# Design review: an antibody Fv against bacterial translation initiation factor IF-1

Target sequence: MPLKVQGKVIEALADSTFRVLLEENNSEILAYVAGRLRMNKIKILPGDTVVVEINSLSDKRGRIVYRGRMK

Starting Fv: VH: EVQLQQSGPVLVKPGASVKISCKASGYTFTDYQMHWVRQSNGKSLEWIGRIDLEDGDTSYKHNFKDKASLTVDKSSSTAYMELHSLTSEDSAVYYCARNNLDYWGQGTTLTVSS VL: QAVVTQESALTTSPGETVTLTCRSSTGAVGAGQDSNWVQEKPDHLFTGLIAGTSFRFPGVPARFSGSLIGDKAALTITGAQTEDEAIYFCALFYNNLYVFGGGTKLTVL

Predicted structure:
Amino acid sequence: MPLKVQGKVIEALADSTFRVLLEENNSEILAYVAGRLRMNKIKILPGDTVVVEINSLSDKRGRIVYRGRMK
Amino acid sequence: EVQLQQSGPVLVKPGASVKISCKASGYTFTDYQMHWVRQSNGKSLEWIGRIDLEDGDTSYKHNFKDKASLTVDKSSSTAYMELHSLTSEDSAVYYCARNNLDYWGQGTTLTVSS
Amino acid sequence: QAVVTQESALTTSPGETVTLTCRSSTGAVGAGQDSNWVQEKPDHLFTGLIAGTSFRFPGVPARFSGSLIGDKAALTITGAQTEDEAIYFCALFYNNLYVFGGGTKLTVL
């Protein structure tokens, strides 16, 4: 079951992907924006707080599912 | 494991159109984009365009705008590139590649010969 | 219409550190540009190594690292191995387009 973790966007890359620093463990991952966010034209910028879906805390890739802080 | 499997080699005459497929497996297809790149005569790579696999949005390099048409079939996890009005100068190996160019298909050799 | 320039060929030896560079005609590689490194091995075997200037993809050996050196992107192989003999392409992402360099043929003797 995937985990949802909070992180900060450090850098915007190609293909709606981003370098994200995870708050839980201070690791950096490469995160791609979920298709639903792209369809709704949600813009992600460096400095934004995002929620990333990962399978484990050791993953190096993740899926941005929300722009904002976890509730 | 991520795999991008392309359709086989194609030999056609000038003026023809062809459609090259790229079937993806091992990941959530619609979360990604697909890029298309060609390599002529074993030389440098030339980016053709990309397609967003969820919403179908496309971008093309200017010189390929009227040459290539990118489409997607989500149900089969397959991206397509159709090439139009072919000339011998379009003879090359054509590749699909995923986001950030991390995984590439095996290539499709296109030969345009009279 | 950017031109991306790479060394045409470099030679190194097993165990040595070698650096490949990637220069853009439109200005400094860095802020606002995404740089990528791709390896081509014989029979058209392409594999991504680096994106975002320095992000190494999972499964890529740790001896490969990406960075910026001055105005250029760089791929450094620390402790080159004979299997690293390949052609290395730089790709820059700028204005929603990728532009490839001409590739660097790395020979490991």
């Amino acid at each position: 079951m995937p985990l949802k973790v909070q992180g900060k966007v450090i850098e915007a890359l190609a293909d709606s992907t981003f370098r994200v620093l995870l708050e839980e463990n201070n690791s950096e991952i490469l995160a791609y924006v979920a298709g639903r966010l792209r369809m709704n034209k949600i813009k992600i910028l460096p400095g934004d707080t995002v929620v990333v879906e990962i399978n484990s805390l050791s993953d190096k890739r993740g899926r941005i599912v929300y722009r904002g802080r976890m509730k | 494991e991520v795999q991008l499997q392309q359709s086989g080699p194609v030999l056609v005459k000038p003026g023809a159109s062809v459609k090259i497929s790229c079937k993806a497996s091992g990941y959530t297809f619609t979360d990604y984009q697909m890029h298309w790149v060609r390599q002529s005569n074993g030389k440098s790579l030339e980016w053709i365009g990309r397609i967003d696999l969820e919403d179908g949005d496309t971008s093309y390099k200017h010189n390929f705008k009227d040459k290539a048409s990118l489409t997607v079939d989500k149900s089969s996890s397959t991206a397509y590139m159709e090439l139009h009005s072919l000339t011998s100068e379009d003879s090359a190996v054509y590749y699909c590649a995923r986001n950030n160019l991390d995984y590439w298909g095996q290539g499709t050799t296109l030969t345009v010969s009279s | 219409q950017a031109v991306v320039t790479q060394e045409s060929a470099l030679t190194t030896s097993p165990g040595e550190t070698v650096t490949l560079t990637c220069r853009s005609s439109t200005g400094a590689v860095g802020a606002g540009q995404d740089s990528n490194w791709v390896q081509e091995k014989p029979d058209h075997l392409f594999t991504g190594l680096i994106a975002g200037t320095s992000f190494r993809f999972p499964g890529v050996p740790a001896r490969f690292s990406g960075s910026l050196i001055g105005d250029k992107a760089a791929l450094t192989i620390t402790g080159a191995q004979t299997e690293d003999e390949a052609i290395y392409f730089c790709a820059l992402f700028y204005n929603n387009l990728y532009v490839f360099g001409g590739g660097t043929k790395l020979t490991v003797l």

The site on IF-1 combined a strand and loop carrying E11, A14 and D15, a helix carrying G35 and R38, and strand residues including R19, Y32, R61 and R63. Binder residues are marked HC (heavy chain) or LC (light chain) and numbered sequentially along each chain. All structures and changes in binding were predicted, not measured.

## Round 1: LC D34K

LC D34, in CDR-L1, lay against target L13 and A14 and hydrogen-bonded to the A14 backbone. Lysine was predicted to render the binder more potent than the starting design. It traded those contacts for a salt bridge to target E11, probably helped by its length and positive charge. This variant became the current lead.

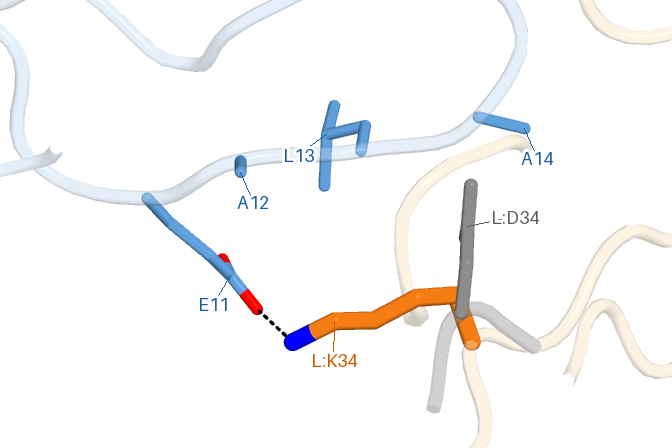
LC D34K beside target E11, L13 and A14, with the old side chain gray, the new one orange and target residues blue. These views use one predicted model apiece and draw its polar contacts as dashes; the text goes by what most predictions agree on, which may be fewer bonds.

## Round 2: HC D102L, LC F93L

HC D102 (CDR-H3) formed a salt bridge with target R61, and LC F93 (CDR-L3) rested on target A14. Relative to the current lead, the two leucines made the predicted interaction much weaker. No reliable pose emerged; losing the charge, the ring or both may have been responsible.

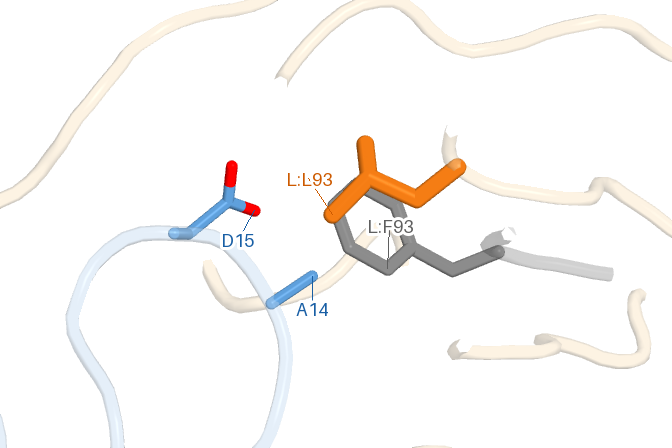
LC F93L beside target A14 and D15.

## Round 3: HC N100H

HC N100 (CDR-H3) hydrogen-bonded to target T17 and, through its backbone, to D15. Modelled with the target, the histidine variant seemed a much weaker binder. It could not be placed with confidence, perhaps because a ring fitted poorly against this loop.

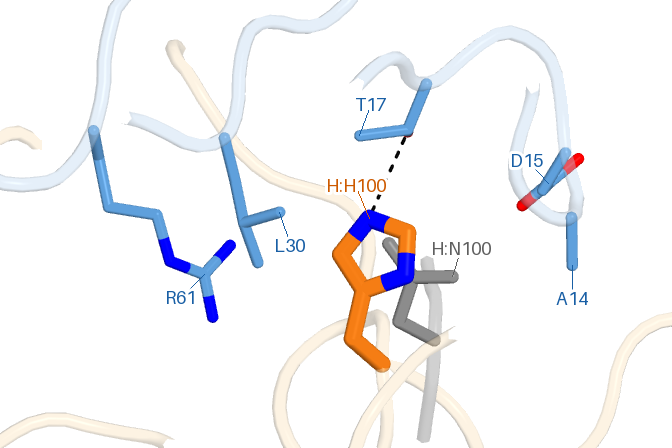
HC N100H near target D15, T17 and R61.

## Round 4: HC D31E, HC R98K, LC F55L, LC F93L

HC D31 (CDR-H1) paired with target R63, touched Y32 and hydrogen-bonded to G35 and R38. HC R98 (CDR-H3) sat near target R61, LC F55 (CDR-L2) covered target I29, L30 and K60, and LC F93 met target A14. Together the changes were expected to make a much looser binder.

HC E31 kept the salt bridge but lost both hydrogen bonds, and HC K98 still faced a like charge. LC L55 touched target R19 and L30, LC L93 only grazed A14, and LC Y98 lost its bond to target D15. No single loss could be blamed.

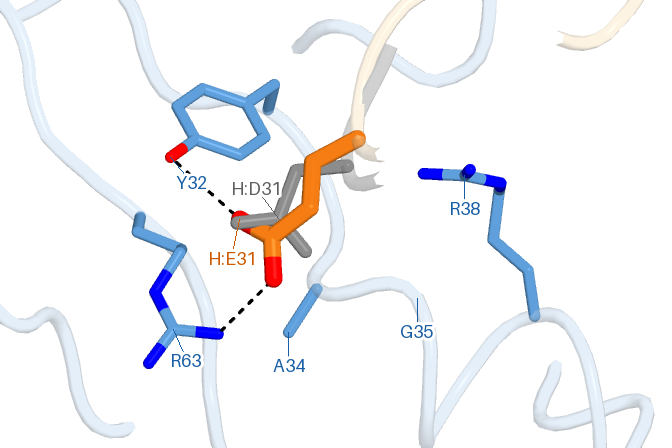
HC D31E among target Y32, G35, R38 and R63.

## Round 5: HC Q33Y, HC N100Y

HC Q33 (CDR-H1) leaned on target D15, while HC N100 bonded to target D15 and T17. With two tyrosines, the modelled interface was much less stable. There was no dependable pose, and crowding by a ring at HC 100 would fit round 3 as well.

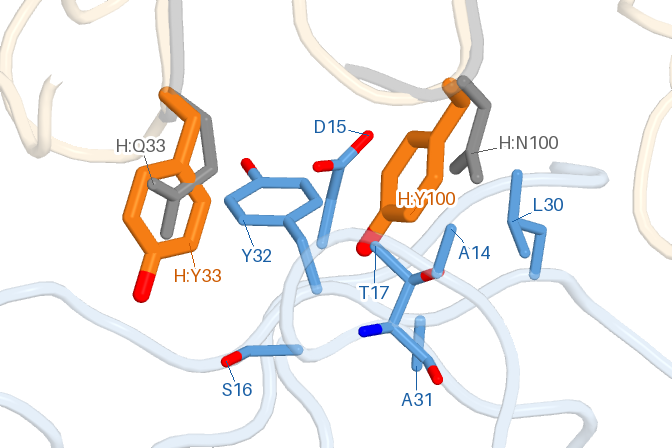
HC Q33Y and HC N100Y, laid onto the earlier pose, near target D15, T17 and Y32.

## Round 6: HC D102Y

HC D102 paired with target R61. Under the tyrosine variant, interaction was predicted to be disfavoured. The ring lay against R61 without a salt bridge, suggesting that charge mattered more here than contact alone.

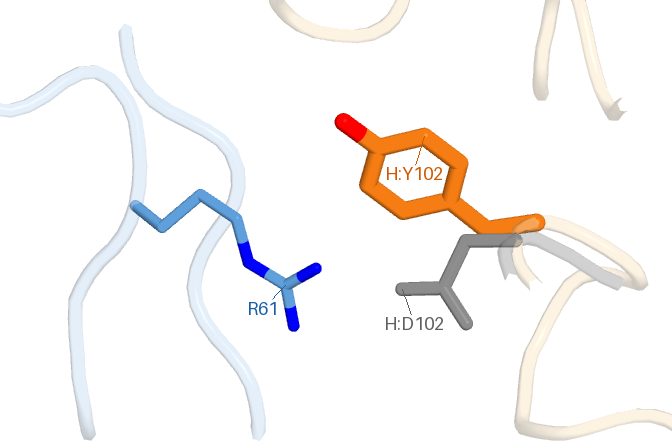
HC D102Y beside target R61.

## Round 7: HC D31Q

HC D31 engaged target Y32, G35, R38 and R63. Glutamine was predicted to leave the binder less potent than the current lead. The pose shifted: HC Q31 bonded to target D59 and the R61 backbone, while HC T30 and HC D52 lost their links to target R38. The aspartate had probably held CDR-H1 in register with the helix.

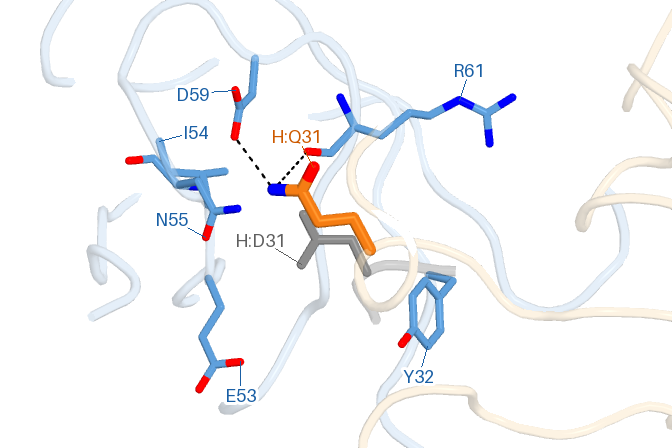
HC D31Q near target D59 and R61, with the old binder laid onto the new pose.

## Round 8: HC Q33E

HC Q33 rested against target D15. Glutamate made the computed interaction weaker than the current lead's. It put a negative charge beside D15, and repulsion likely outweighed new LC contacts with target A14 and D15.

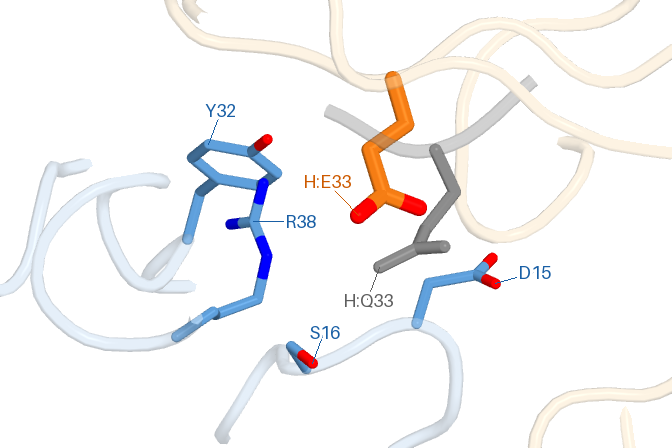
HC Q33E near target D15, S16 and R38.

## Round 9: HC Y32I, HC E54G, LC G52S, LC F93M

HC Y32 (CDR-H1) touched target Y32, and HC E54 (CDR-H2) touched target G35 and M39. LC G52 (CDR-L2) brushed target L13, and LC F93 met target A14. In the model, this variant appeared a much weaker binder. Its placement was uncertain, so contacts could not explain the result.

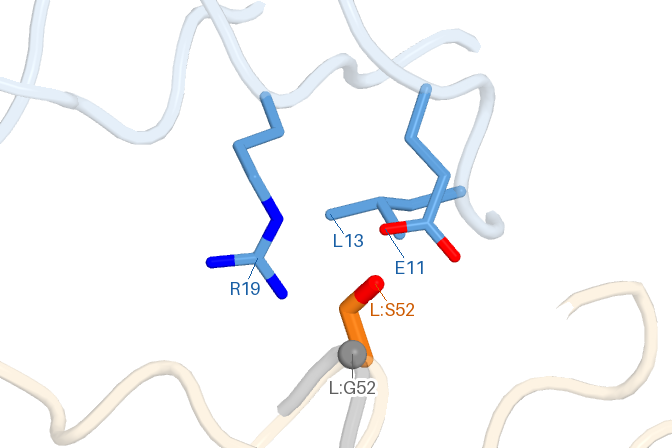
LC G52S, laid onto the earlier pose, near target E11, L13 and R19.

## Round 10: HC Y32F, HC N100D, LC F93Y, LC N95K

HC Y32 met target Y32, HC N100 bonded to target D15 and T17, and LC F93 met target A14; LC N95 (CDR-L3) had no steady partner. The set was predicted to give a looser binder.

Both new rings kept the old contacts, and LC K95 remained unengaged. HC D100 retained the T17 bond but sat near the like charge of target D15, a possible cost in this combination.

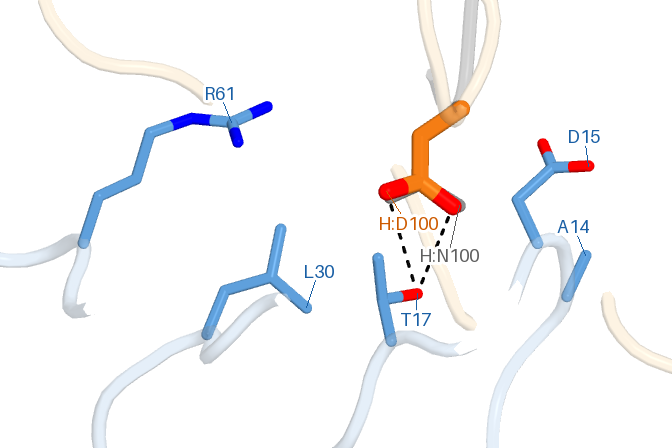
HC N100D near target D15, T17 and R61.

## Round 11: HC N99K

HC N99 (CDR-H3) lay against target D15. After the change to lysine, the computed interface was much less stable. HC K99 gained a salt bridge to D15 and contacts with target Y32 and R61, but HC T30 and HC D31 lost their hydrogen bonds to the target helix. The long side chain may have won its salt bridge by displacing CDR-H1.

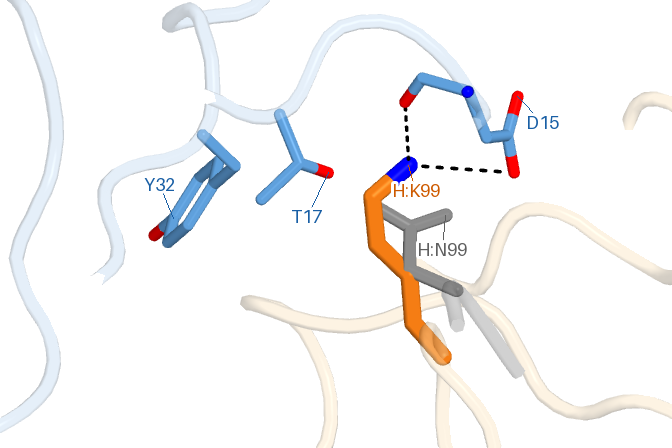
HC N99K beside target D15, T17 and Y32.

## Round 12: HC H35N, HC R98D, HC D102Q, LC K34F

HC H35 (CDR-H1) hydrogen-bonded to target D15, HC R98 sat near target R61, and HC D102 and LC K34 paired with target R61 and E11 respectively. Interaction was expected to be disfavoured under this variant.

The Fv adopted a different pose, with HC N35 and HC D98 unengaged, HC Q102 on target M1 and LC F34 on target L22, N25 and L57. Removing three polar anchors together plausibly released the original site.

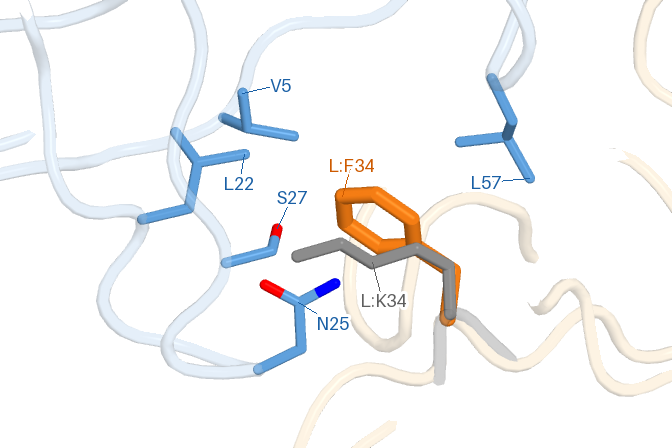
LC K34F near target L22, N25 and L57, with the old binder laid onto the new pose.

## Round 13: HC D31N, LC F93Q

HC D31 linked target R63 and the helix, and LC F93 rested on target A14. The two amides were predicted to render the binder less potent. HC N31 hydrogen-bonded to R63, but the salt bridge and its bonds to the helix were gone. LC Q93 kept A14 and added a bond to target D15, which apparently did not compensate.

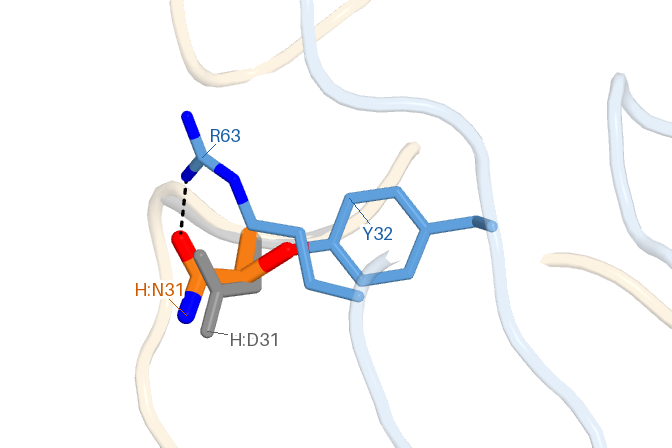
HC D31N near target Y32 and R63, with the old binder laid onto the new pose.

## Round 14: HC Q33E, LC K34D

HC Q33 touched target D15, and LC K34 paired with target E11. The two acids made the predicted interaction much weaker. No trustworthy pose resulted, but both added negative charge facing an acidic stretch, and rounds 1 and 8 had argued against each separately.

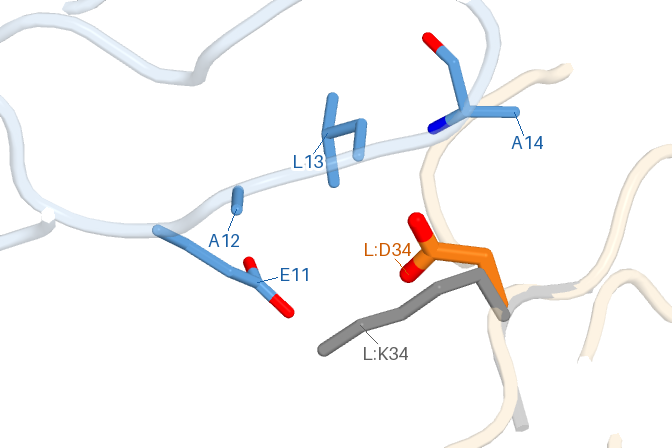
LC K34D, laid onto the earlier pose, beside target E11, L13 and A14.

## Round 15: HC N99D, LC K34D

HC N99 and LC K34 contacted target D15 and E11 respectively. Modelled in complex, the double aspartate seemed a much weaker binder. The pose changed, with HC D99 pairing with target R63 and LC D34 with target R38, as though the acids had abandoned the acidic stretch for basic partners.

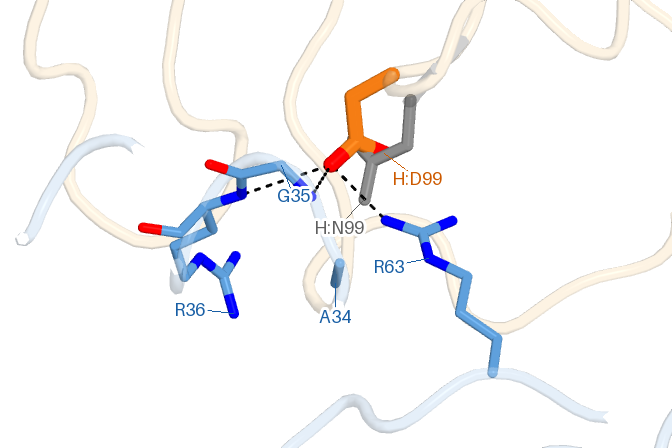
HC N99D near target G35 and R63, with the old binder laid onto the new pose.

## Round 16: HC Y32F, HC N100D, LC S54N, LC F93W

HC Y32 met target Y32, HC N100 bonded to target D15 and T17, and LC F93 met target A14. LC S54 (CDR-L2) had no steady contact in the current lead. These changes were predicted to make a tighter binder, and all four were carried forward.

HC F32 added a backbone bond to target R38, LC N54 bonded to target R19, and LC W93 spanned target A14 and D15. HC D100 formed a salt bridge with target R61, and HC R50 gained one with D15. Round 10 shared both HC changes, so the difference lay in the LC; the broader indole or the new amide may have seated the loops more favourably.

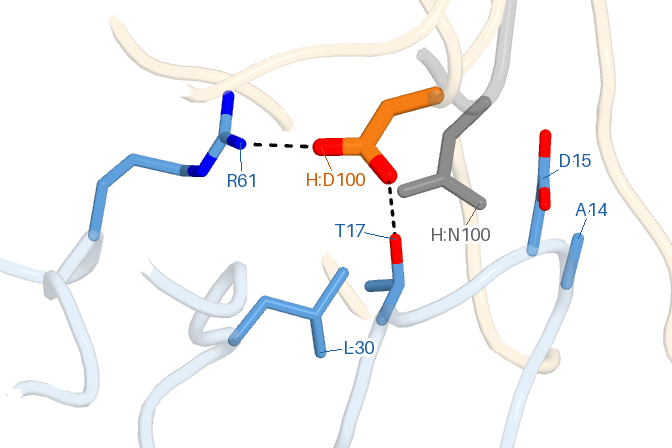
HC N100D near target D15, T17 and R61.

## Round 17: HC D57E, LC Y94S

Neither HC D57 (CDR-H2) nor LC Y94 (CDR-L3) touched the target consistently. After the changes, the predicted interface was more stable, and the variant became the current lead. The new residues were equally unengaged, so contacts did not explain the gain.

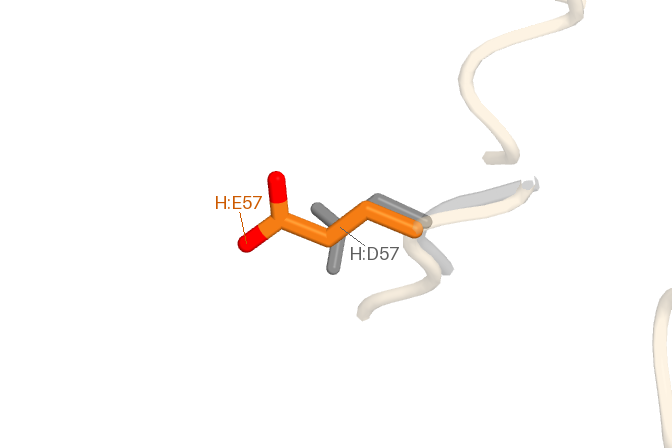
HC D57E, with no target residue close enough to draw.

## Round 18: HC F32Y, HC D55I, HC D102Q, LC G52F

HC F32 contacted target Y32 and R38, while HC D55 (CDR-H2) touched target M39 and paired with K41. HC D102 paired with target R61, and the LC G52 backbone bonded to target R19. Interaction was predicted to be strongly disfavoured. No reliable pose was found; removing two salt bridges and putting a ring in a glycine's space were both plausible causes.

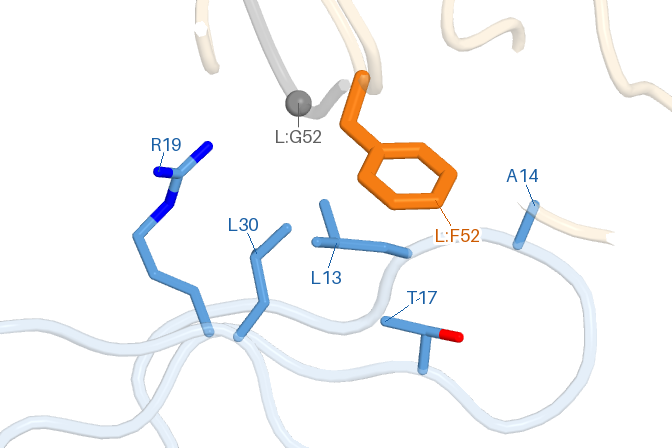
LC G52F near target L13, T17, R19 and L30.

## The resulting design

The best design came from round 17 and was predicted to bind far better than the start. It carried HC Y32F, D57E and N100D with LC D34K, S54N, F93W and Y94S.

Final Fv: VH: EVQLQQSGPVLVKPGASVKISCKASGYTFTDFQMHWVRQSNGKSLEWIGRIDLEDGETSYKHNFKDKASLTVDKSSSTAYMELHSLTSEDSAVYYCARNDLDYWGQGTTLTVSS VL: QAVVTQESALTTSPGETVTLTCRSSTGAVGAGQKSNWVQEKPDHLFTGLIAGTNFRFPGVPARFSGSLIGDKAALTITGAQTEDEAIYFCALWSNNLYVFGGGTKLTVL

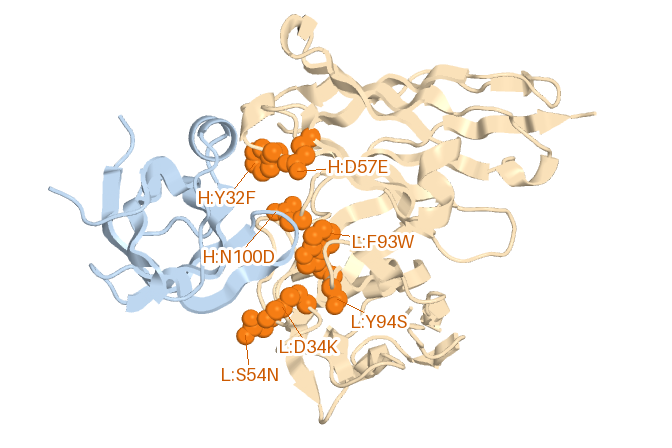
The whole final complex, with the target pale blue, the binder pale orange and side chains that differ from the start as orange spheres.

## What IF-1 wants from a binder

The predictions favoured matching charge patch by patch. The target's basic residues took acids: HC D31 for R63, HC D52 for R38, HC D55 for K41, and HC D100 and D102 for R61. Aspartate at HC 31 also bonded to the helix, which glutamate, glutamine and asparagine there all failed to do.

The acidic stretch suited a lysine at LC 34 for target E11, the only gain isolated to a single change. Target D15 was surrounded by HC Q33, H35, R50 and N99, all neutral or basic. Aromatic rings supplied packing, with HC F32 on target Y32, LC F55 on target I29 and L30, and LC W93 on target A14 and D15, although the tryptophan helped only as part of a set.

The predictions argued against acids at HC 33 or LC 34, lysine at HC 99, rings at HC 100, and giving up the aspartates at HC 31 and 102. They favoured keeping CDR-H1 bonded to the helix at target G35 and R38, even over gaining a new salt bridge nearby.